# Designing a nanobody against an HPr family protein

The target is a Eubacteriales protein of the HPr family, the small phosphate carriers of the bacterial phosphotransferase system. The site centers on a helix bearing R17, Q20, K21, C23, E24, I25, M27 and Q28. On one side lie N45, K47, S48 and V49, and on the other Y29, A78 and the acidic D71, E74 and E82.

Target sequence: MVTRKIVIRDPAGLHLRPAQKFCEIAMQYECGISFEVPGGSICANAKSVLSVLAAGIKGGTAIIVRCDGADEDEALEAFVSEFGEE

Starting nanobody, a 116-residue VHH: EVQLQASGGGLVQAGGSLRLSCAASRSISILLVMGWYRQAPGKQRELVASIALSGITRYPDSVKGRFAISRDNAENTVYLQMNSLKPEDTAVYYCNTIDIFERQFWGQGTQVTVSS

Computed backbone of the complex, before any changes:
């Protein structure tokens, strides 16, 4: 299991198209993928568009992405590449 | 409900090329991920290539540089260009898709046989 803190830079947060992109990346990997807000009660399945949208993540929010499975390192690297740049 | 029609398989000599096609019964603009998997006799099914609606692709090391996945939204079709084929690539190839509700749909397999 690997984790990484990522700041969501898109002003729309994880709504609409950014949520779709987040989920698309997650669906390309076999490992389990979830995320949570530090100090909050939100924990969401990254492979569920409905869960990502329901999490209500706004632009500028830090989330912790958790990947657990055979391709966990590749999955985390993909999220860092697509969402982790400042 | 999505129906997938895979085609393009066949017999080819080592070093040759094939192009697989996977036509979808619905617009692929609402299908989040489309991909190709293969299964050889006695082995588990493995990912060969995937492409997200955003265009992001993924390949395992065993085919990277030799296979290319692409999508044509106007034709509702996903292609797999297979080059530099090896006998190890012999398998039944399946296309699949994942929609926004995490439902997977699979096409019928198409046989690819690479002779030495």
């Amino acid at each position: 299991m690997v984790t990484r803190k990522i700041v969501i830079r898109d002003p729309a947060g994880l709504h609409l198209r950014p949520a779709q992109k987040f989920c698309e990346i997650a669906m390309q990997y076999e490992c389990g993928i979830s995320f949570e807000v530090p100090g909050g009660s939100i924990c969401a399945n990254a492979k569920s568009v409905l869960s990502v949208l329901a999490a209500g993540i706004k632009g500028g929010t830090a989330i912790i992405v958790r990947c657990d499975g055979a391709d966990e390192d590749e999955a985390l690297e993909a999220f860092v590449s697509e969402f982790g740049e400042e | 409900e999505v129906q997938l029609q895979a085609s393009g398989g066949g017999l080819v000599q080592a070093g040759g090329s094939l192009r697989l096609s996977c036509a979808a019964s619905r617009s692929i603009s609402i299908l989040l991920v489309m991909g190709w998997y293969r299964q050889a006799p006695g082995k588990q099914r493995e990912l060969v290539a995937s492409i997200a609606l955003s265009g992001i692709t993924r390949y395992p090391d065993s085919v990277k540089g030799r296979f290319a996945i692409s999508r044509d939204n106007a034709e509702n079709t996903v292609y797999l260009q297979m080059n530099s084929l090896k006998p190890e690539d012999t398998a039944v190839y399946y296309c699949n898709t994942i929609d926004i509700f995490e439902r997977q749909f699979w096409g019928q397999g198409t046989q690819v046989t690479v002779s030495s």

Numbering runs sequentially along each chain and follows no antibody scheme. Every structure and outcome here is a computed prediction, and none comes from an assay.

In the starting model, the binder's CDR1 rests L32 and V33 against the target helix. CDR2 hydrogen bonds to target E24 and Q28 and reaches the acidic patch with R58. CDR3 places I98 against target M27 and E102 beside target K47 and S48. Each mutant is made from, and compared with, the baseline, meaning the best design so far, which is initially this one.

## Contacts around the helix and target residues 47 to 49

The first mutant, S54R in CDR2, is predicted to bind more weakly. The binder's serine hydrogen bonds to target E24 through both backbone and side chain, whereas the arginine version cannot be placed on the target with confidence. Losing the hydroxyl and adding a long cation near target R17 and K21 may be more than this version of the loop can accommodate.

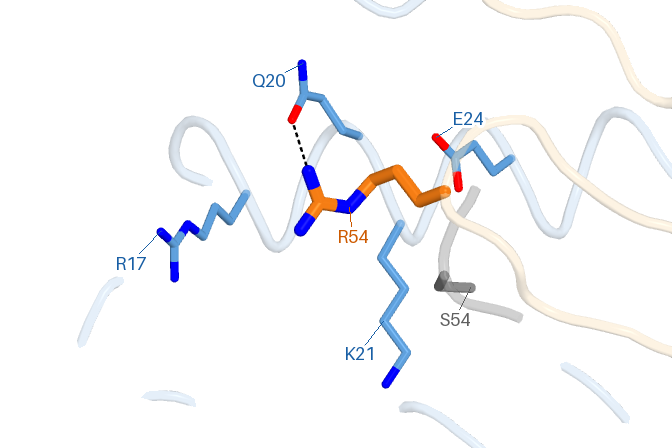
S54R with target R17, Q20, K21 and E24, showing the old side chain in gray, the new one in orange and target residues in blue. Dashes in these pictures mark polar contacts in a single prediction; the text counts only contacts that most of the models share.

I100L in CDR3 leaves predicted binding essentially unchanged. Isoleucine only grazes target V49, and leucine does the same. Swapping hydrophobic isomers at such a light contact seems to matter little, and the baseline keeps I100.

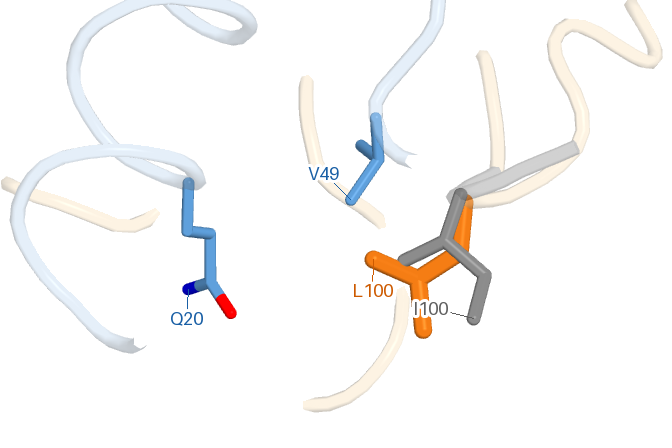
I100L beside target Q20 and V49.

The combination S50T, D99F and I100P is disfavored by the calculation. In the baseline, binder S50 hydrogen bonds to target Q28, while D99 and I100 brush target M27 and V49 respectively. The mutant has no reliable bound model. Threonine could crowd the hydrogen bond, or proline and the bulky phenylalanine could reshape CDR3, but these effects cannot be separated.

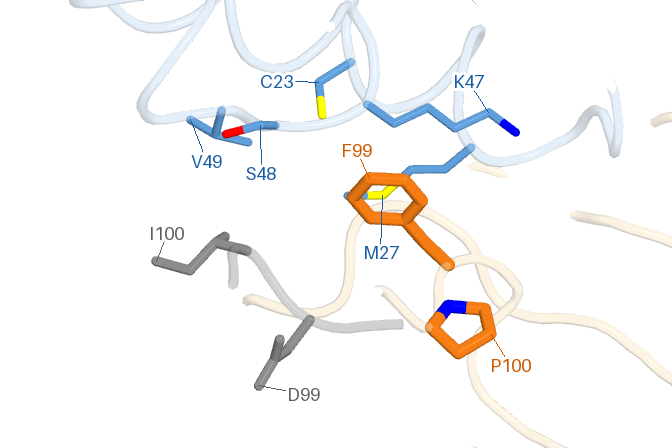
D99F and I100P laid onto the baseline pose, near target M27, K47, S48 and V49.

E102L is predicted to diminish binding. The binder's glutamate lies against target K47 and S48 and accepts a hydrogen bond from the S48 backbone. Leucine cannot make that bond, and the placement of the nanobody becomes uncertain. This edge of the site appears to want a polar partner.

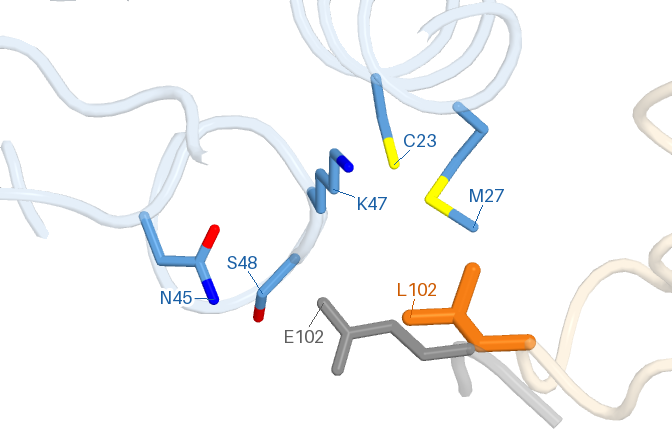
E102L near target N45, K47 and S48.

## CDR2 and the acidic patch

With R58E, I98L and E102D together, the nanobody is expected to be a weaker binder. Binder R58 forms salt bridges with target D71 and E74, leans on Q28 and Y29, and hydrogen bonds to the Q28 backbone. No dependable pose emerges for the mutant. Bringing a negative charge toward those carboxylates is an obvious suspect, though reshaping the contact with target M27 at position 98 and shortening the acid at 102 could also contribute.

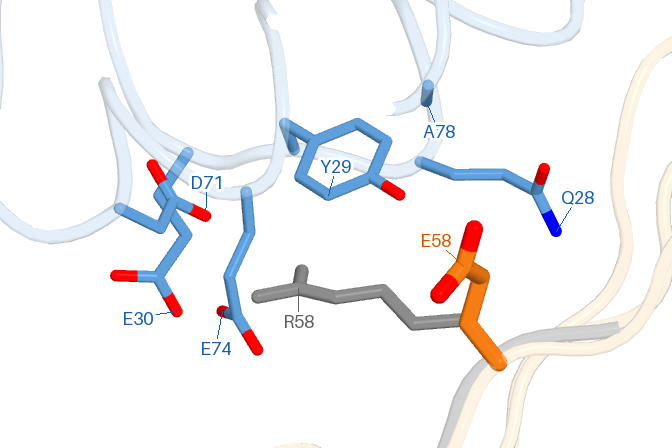
R58E laid onto the baseline pose, with target Q28, Y29, D71 and E74.

R58H alone is also predicted to bind more weakly, and its binding mode is unresolved. Histidine is shorter than arginine and mostly uncharged at neutral pH, so it probably cannot bridge to target D71 and E74. This single mutation suggests that position 58 needs reach, positive charge or both.

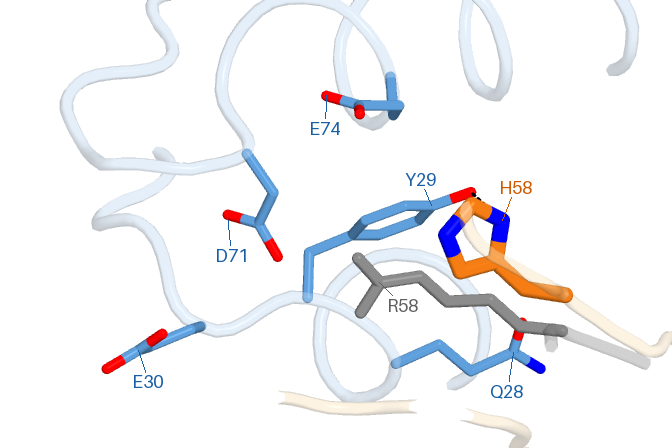
R58H facing target Q28, Y29, D71 and E74.

## CDR2 along the helix

The calculation disfavors the mutant carrying L32M, L53R and I56T. Beforehand, binder L32 sits against target Q20, E24 and M27, L53 skims Q20 and E24, and I56 covers I25 and E82. Afterward, the model settles on no trustworthy arrangement. Threonine offers target I25 less nonpolar surface, and arginine adds charge beside the helix, but no single mutation can be blamed. The starting design is still the baseline.

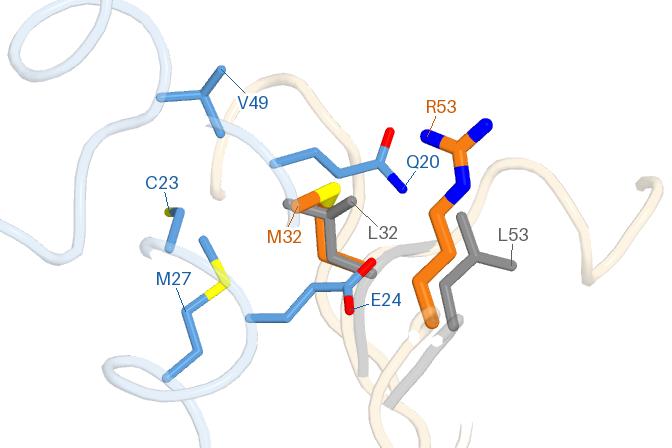
L32M and L53R laid onto the baseline pose, with target Q20, E24 and M27.

A52G with I56F is predicted to boost binding greatly. Binder F56 keeps the isoleucine's contacts with target I25 and E82 and its backbone hydrogen bond to Q28, and it also presses against Q28 and A78. At position 52, alanine rested on target E24, while glycine only brushes E24 and Q28.

Neighboring binder residues gain contacts too: S50 fits against target Q28, L53 makes a backbone hydrogen bond to E24, and S54 meets K21. A plausible reading is that the ring fills a shallow hydrophobic spot between helices while glycine lets the loop settle. Neither mutation is tested alone, so the credit belongs to the pair, and both enter the baseline.

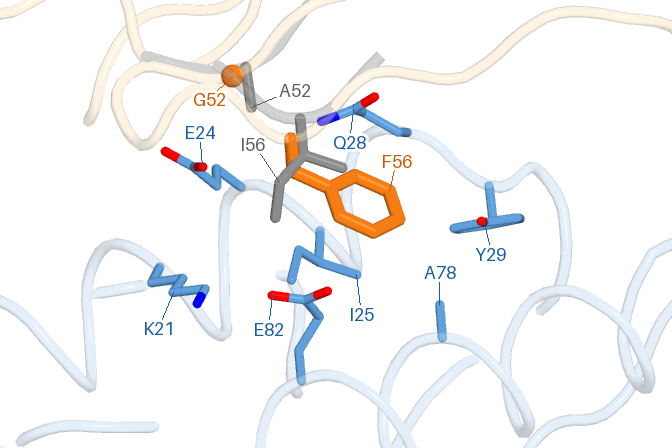
I56F and A52G with target E24, I25, Q28, A78 and E82.

S50L, L53T and I98W together are expected to make a much weaker binder, and no convincing complex is obtained. Leucine removes the hydroxyl that binder S50 uses to bond to target Q28. Threonine may disturb the backbone bond from position 53 to target E24, and tryptophan may be too large for the space beside target M27. Any of these could account for the drop.

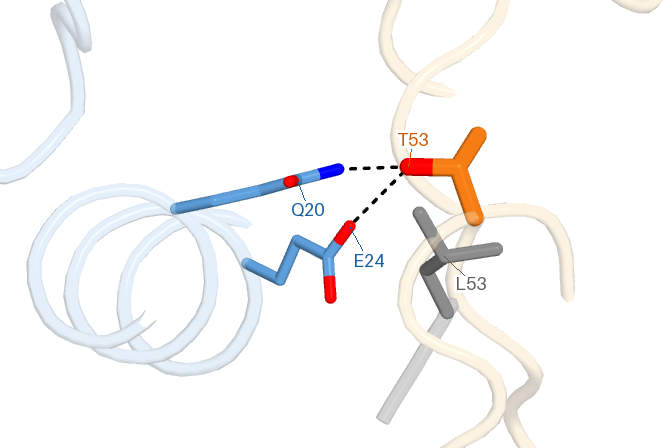
L53T near target Q20 and E24.

The pair S54N and F56R is predicted to diminish binding sharply. In the baseline, binder S54 hydrogen bonds to target E24 and F56 lies over target I25 and A78, but the mutant's contacts cannot be read with confidence. Although target E82 is nearby, arginine is probably a poor substitute for a ring on this partly nonpolar surface. The asparagine may share responsibility.

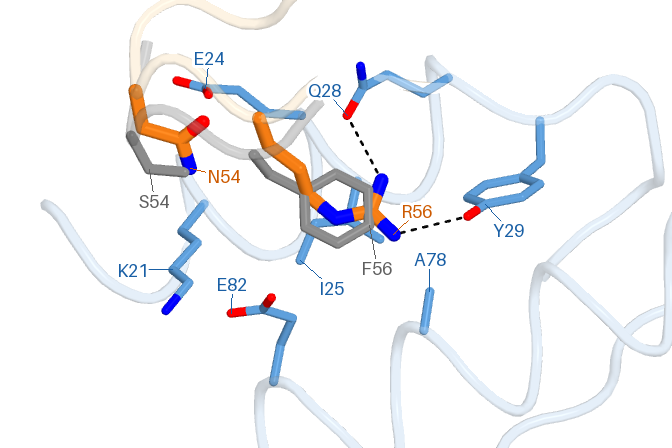
F56R and S54N with target K21, E24, I25, A78 and E82.

Combining G52H, L53M and I98V is strongly disfavored by the calculation, which leaves the docking uncertain. Binder G52 lies close to target E24 and Q28, so a histidine ring could push the loop away and break the backbone bond from position 53 to E24. Valine also offers target M27 less surface than isoleucine does. The individual effects remain unknown.

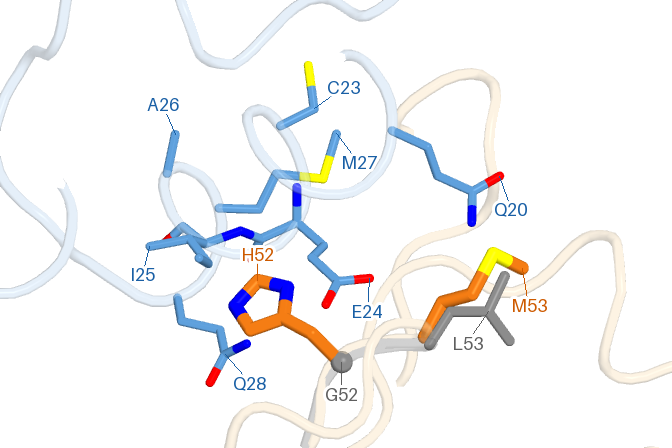
L53M and G52H laid onto the baseline pose, with target Q20, E24 and Q28.

S54R, now made in the loop containing G52 and F56, is predicted to bind more tightly. The arginine gives up the serine's side-chain hydrogen bond to target E24 but keeps the backbone one. It stretches along target R17, Q20, K21 and E24 and hydrogen bonds to Q20. Binder G55 and F56 gain backbone bonds to target E24, and L32 now reaches target C23.

These gains apparently outweigh the nearby positive charge of target R17, and R54 joins the baseline. The same mutation was disfavored in the starting design, so its value depends on its neighbors. Perhaps G52 and F56 hold the loop where the arginine can lie along the helix.

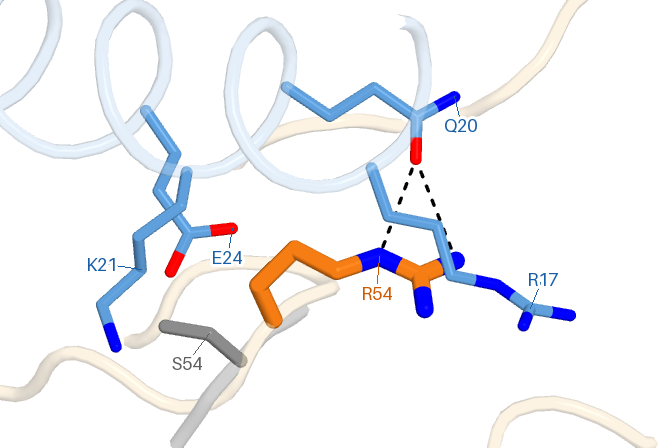
S54R in the G52 and F56 background, with target R17, Q20, K21 and E24.

## CDR1, CDR3 and the patch around target M27 and V49

I100A is predicted to bind far more weakly. In the current baseline, binder I100 makes a real contact with target V49, and trimming it to alanine leaves no well-defined complex. Lost hydrophobic contact is a possible cause, although one mutant cannot establish that.

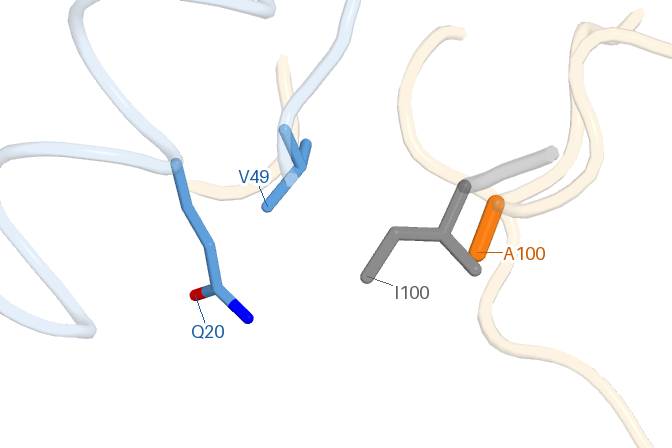
I100A laid onto the baseline pose, with target Q20 and V49.

Making I30D, L32M and I100A together has no appreciable effect on predicted binding, so the baseline is unchanged. Binder position 30 loses its faint contact with target Q20. M32 meets the same target residues as leucine did, namely Q20, C23, E24 and M27, and A100 just grazes V49.

Alanine at 100 is therefore tolerated in this company, and close contact from that position to target V49 is not always needed. One or both CDR1 mutations may compensate, but the contacts do not show how.

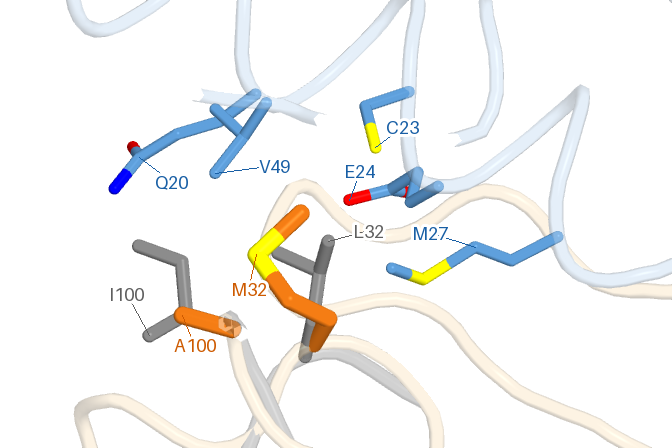
L32M and I100A with target Q20, C23, E24, M27 and V49.

The mutant with L32F, G55D and D99V is expected to be a far weaker binder and lacks a credible pose. A rigid ring may not fit where binder L32 nestles against target C23 and M27. Aspartate at 55 would put a negative charge beside target E24, to which the glycine backbone bonds. D99 only brushes target M27, though valine there could still alter CDR3.

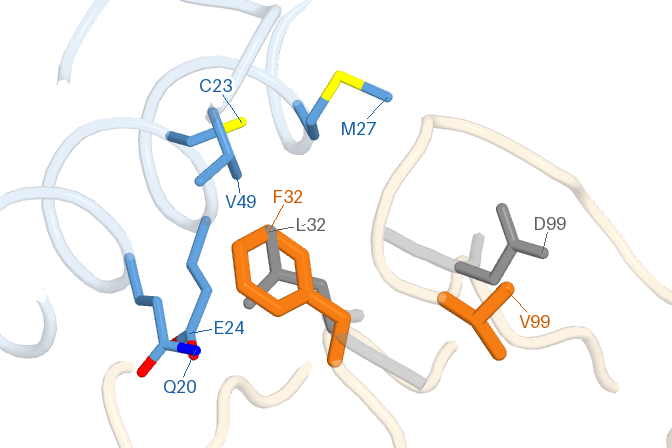
L32F and D99V near target Q20, C23, M27 and V49.

## The CDR2 turn around target E24

G52E, L53H and F56N are jointly predicted to diminish binding severely, with no reliable geometry to inspect. The baseline turn bonds to target E24 through its backbone, including at binder positions 53 and 56, while F56 spreads over target I25, Y29 and A78. Glutamate at 52 would bring bulk and like charge toward E24, and asparagine cannot replace the ring's nonpolar surface. The histidine's share is unknown.

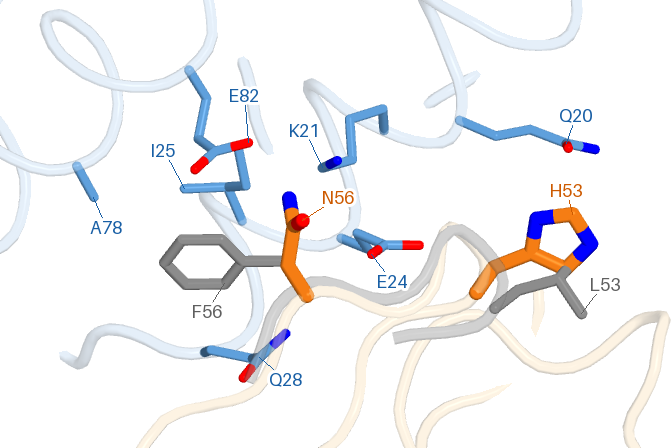
F56N and L53H laid onto the baseline pose, with target E24, I25, Q28, A78 and E82.

The calculation heavily disfavors G55I with F56L, and again the bound arrangement is unclear. Both baseline residues make backbone hydrogen bonds to target E24. Glycine can adopt turn conformations that branched isoleucine resists, and leucine covers less area than phenylalanine. Either could matter, and simply keeping position 56 hydrophobic does not rescue this pair.

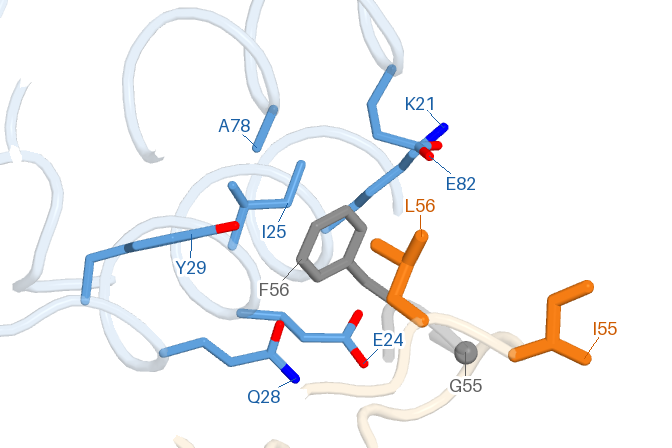
F56L and G55I with target K21, E24, I25, A78 and E82.

## Side chains around target M27

I98M is predicted to bind much more weakly. Methionine still lies against target M27, as isoleucine did, but binder R54 loses its hydrogen bond to target Q20. The compact, branched isoleucine may help position the nanobody in a way that flexible methionine does not. The contacts explain little of so large a drop.

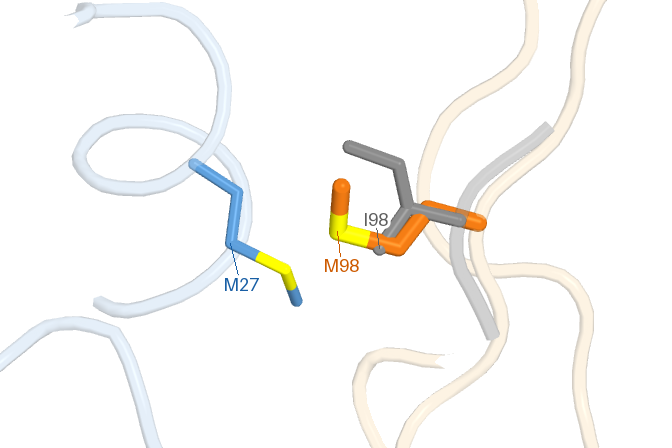
I98M beside target M27.

S29D, L32M and T57I together are predicted to boost binding, and all three are kept. Binder M32 retains the contacts with target Q20, C23 and M27, gives up E24 and reaches V49. Position 29 has no persistent target contact before or after, position 57 still only skims target Q28, and binder R58 no longer leans on the Q28 residue, though it keeps its bond to that backbone.

Flexible methionine plausibly suits the nonpolar patch formed by target C23, M27 and V49. However, L32M also appeared in a disfavored mutant and a neutral one, and it is never tested alone, so the gain belongs to the combination.

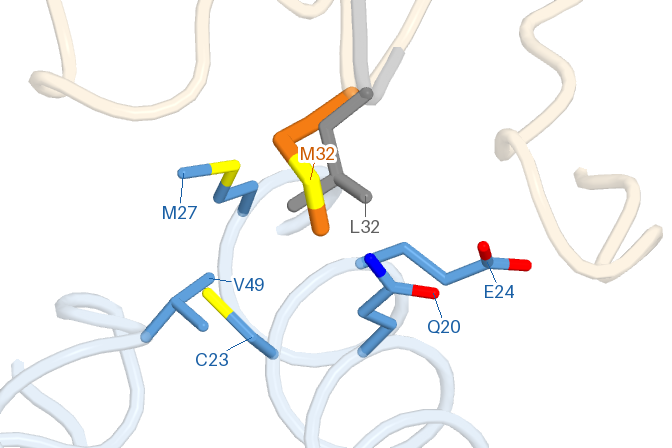
L32M with target Q20, C23, E24, M27 and V49.

## The whole interface

The best design overall carries S29D, L32M, A52G, S54R, I56F and T57I. It is expected to be a much stronger binder than the starting nanobody, and its interface is modelled with confidence.

Final sequence: EVQLQASGGGLVQAGGSLRLSCAASRSIDILMVMGWYRQAPGKQRELVASIGLRGFIRYPDSVKGRFAISRDNAENTVYLQMNSLKPEDTAVYYCNTIDIFERQFWGQGTQVTVSS

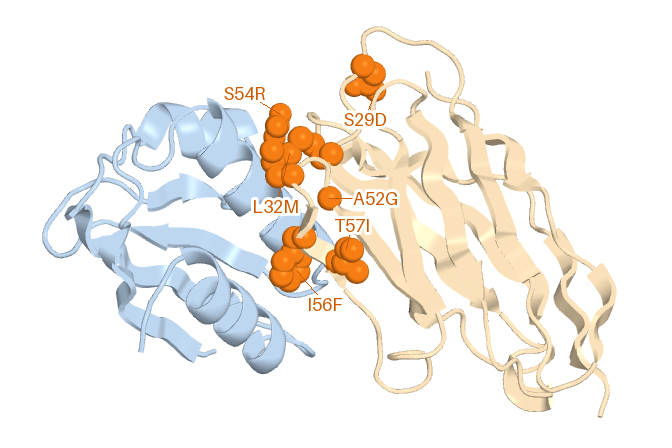
The final complex, with the target in pale blue, the binder in pale orange and side chains that differ from the start as orange spheres.

The predictions favor a CDR2 turn that wraps target E24 with backbone hydrogen bonds from binder positions 53 to 56. The preferred loop has glycine at 52 and 55 and phenylalanine at 56, lying over target I25 and A78. Arginine at 54, bonding to target Q20, is favored with G52 and F56 in place but not in the starting loop. Binder S50 supplies a small hydroxyl for target Q28, and R58 supplies a long cation for target D71 and E74.

Around target M27, the calculations favor moderately sized hydrophobic side chains on the binder: methionine or leucine at 32, valine at 33 (never varied) and isoleucine at 98. Isoleucine at 100 is the safer partner for target V49, since tolerance of alanine depends on other mutations. Glutamate at 102 suits the polar edge, where it ends up bonding to target N45 and resting against K47.

The clearest changes to avoid are histidine at 58, methionine at 98 and leucine at 102, each disfavored on its own. Bulk or negative charge at 52 and 55, non-aromatic residues in place of F56, and large rings at 32 or 98 also look unfavorable, though that evidence comes only from combined mutations.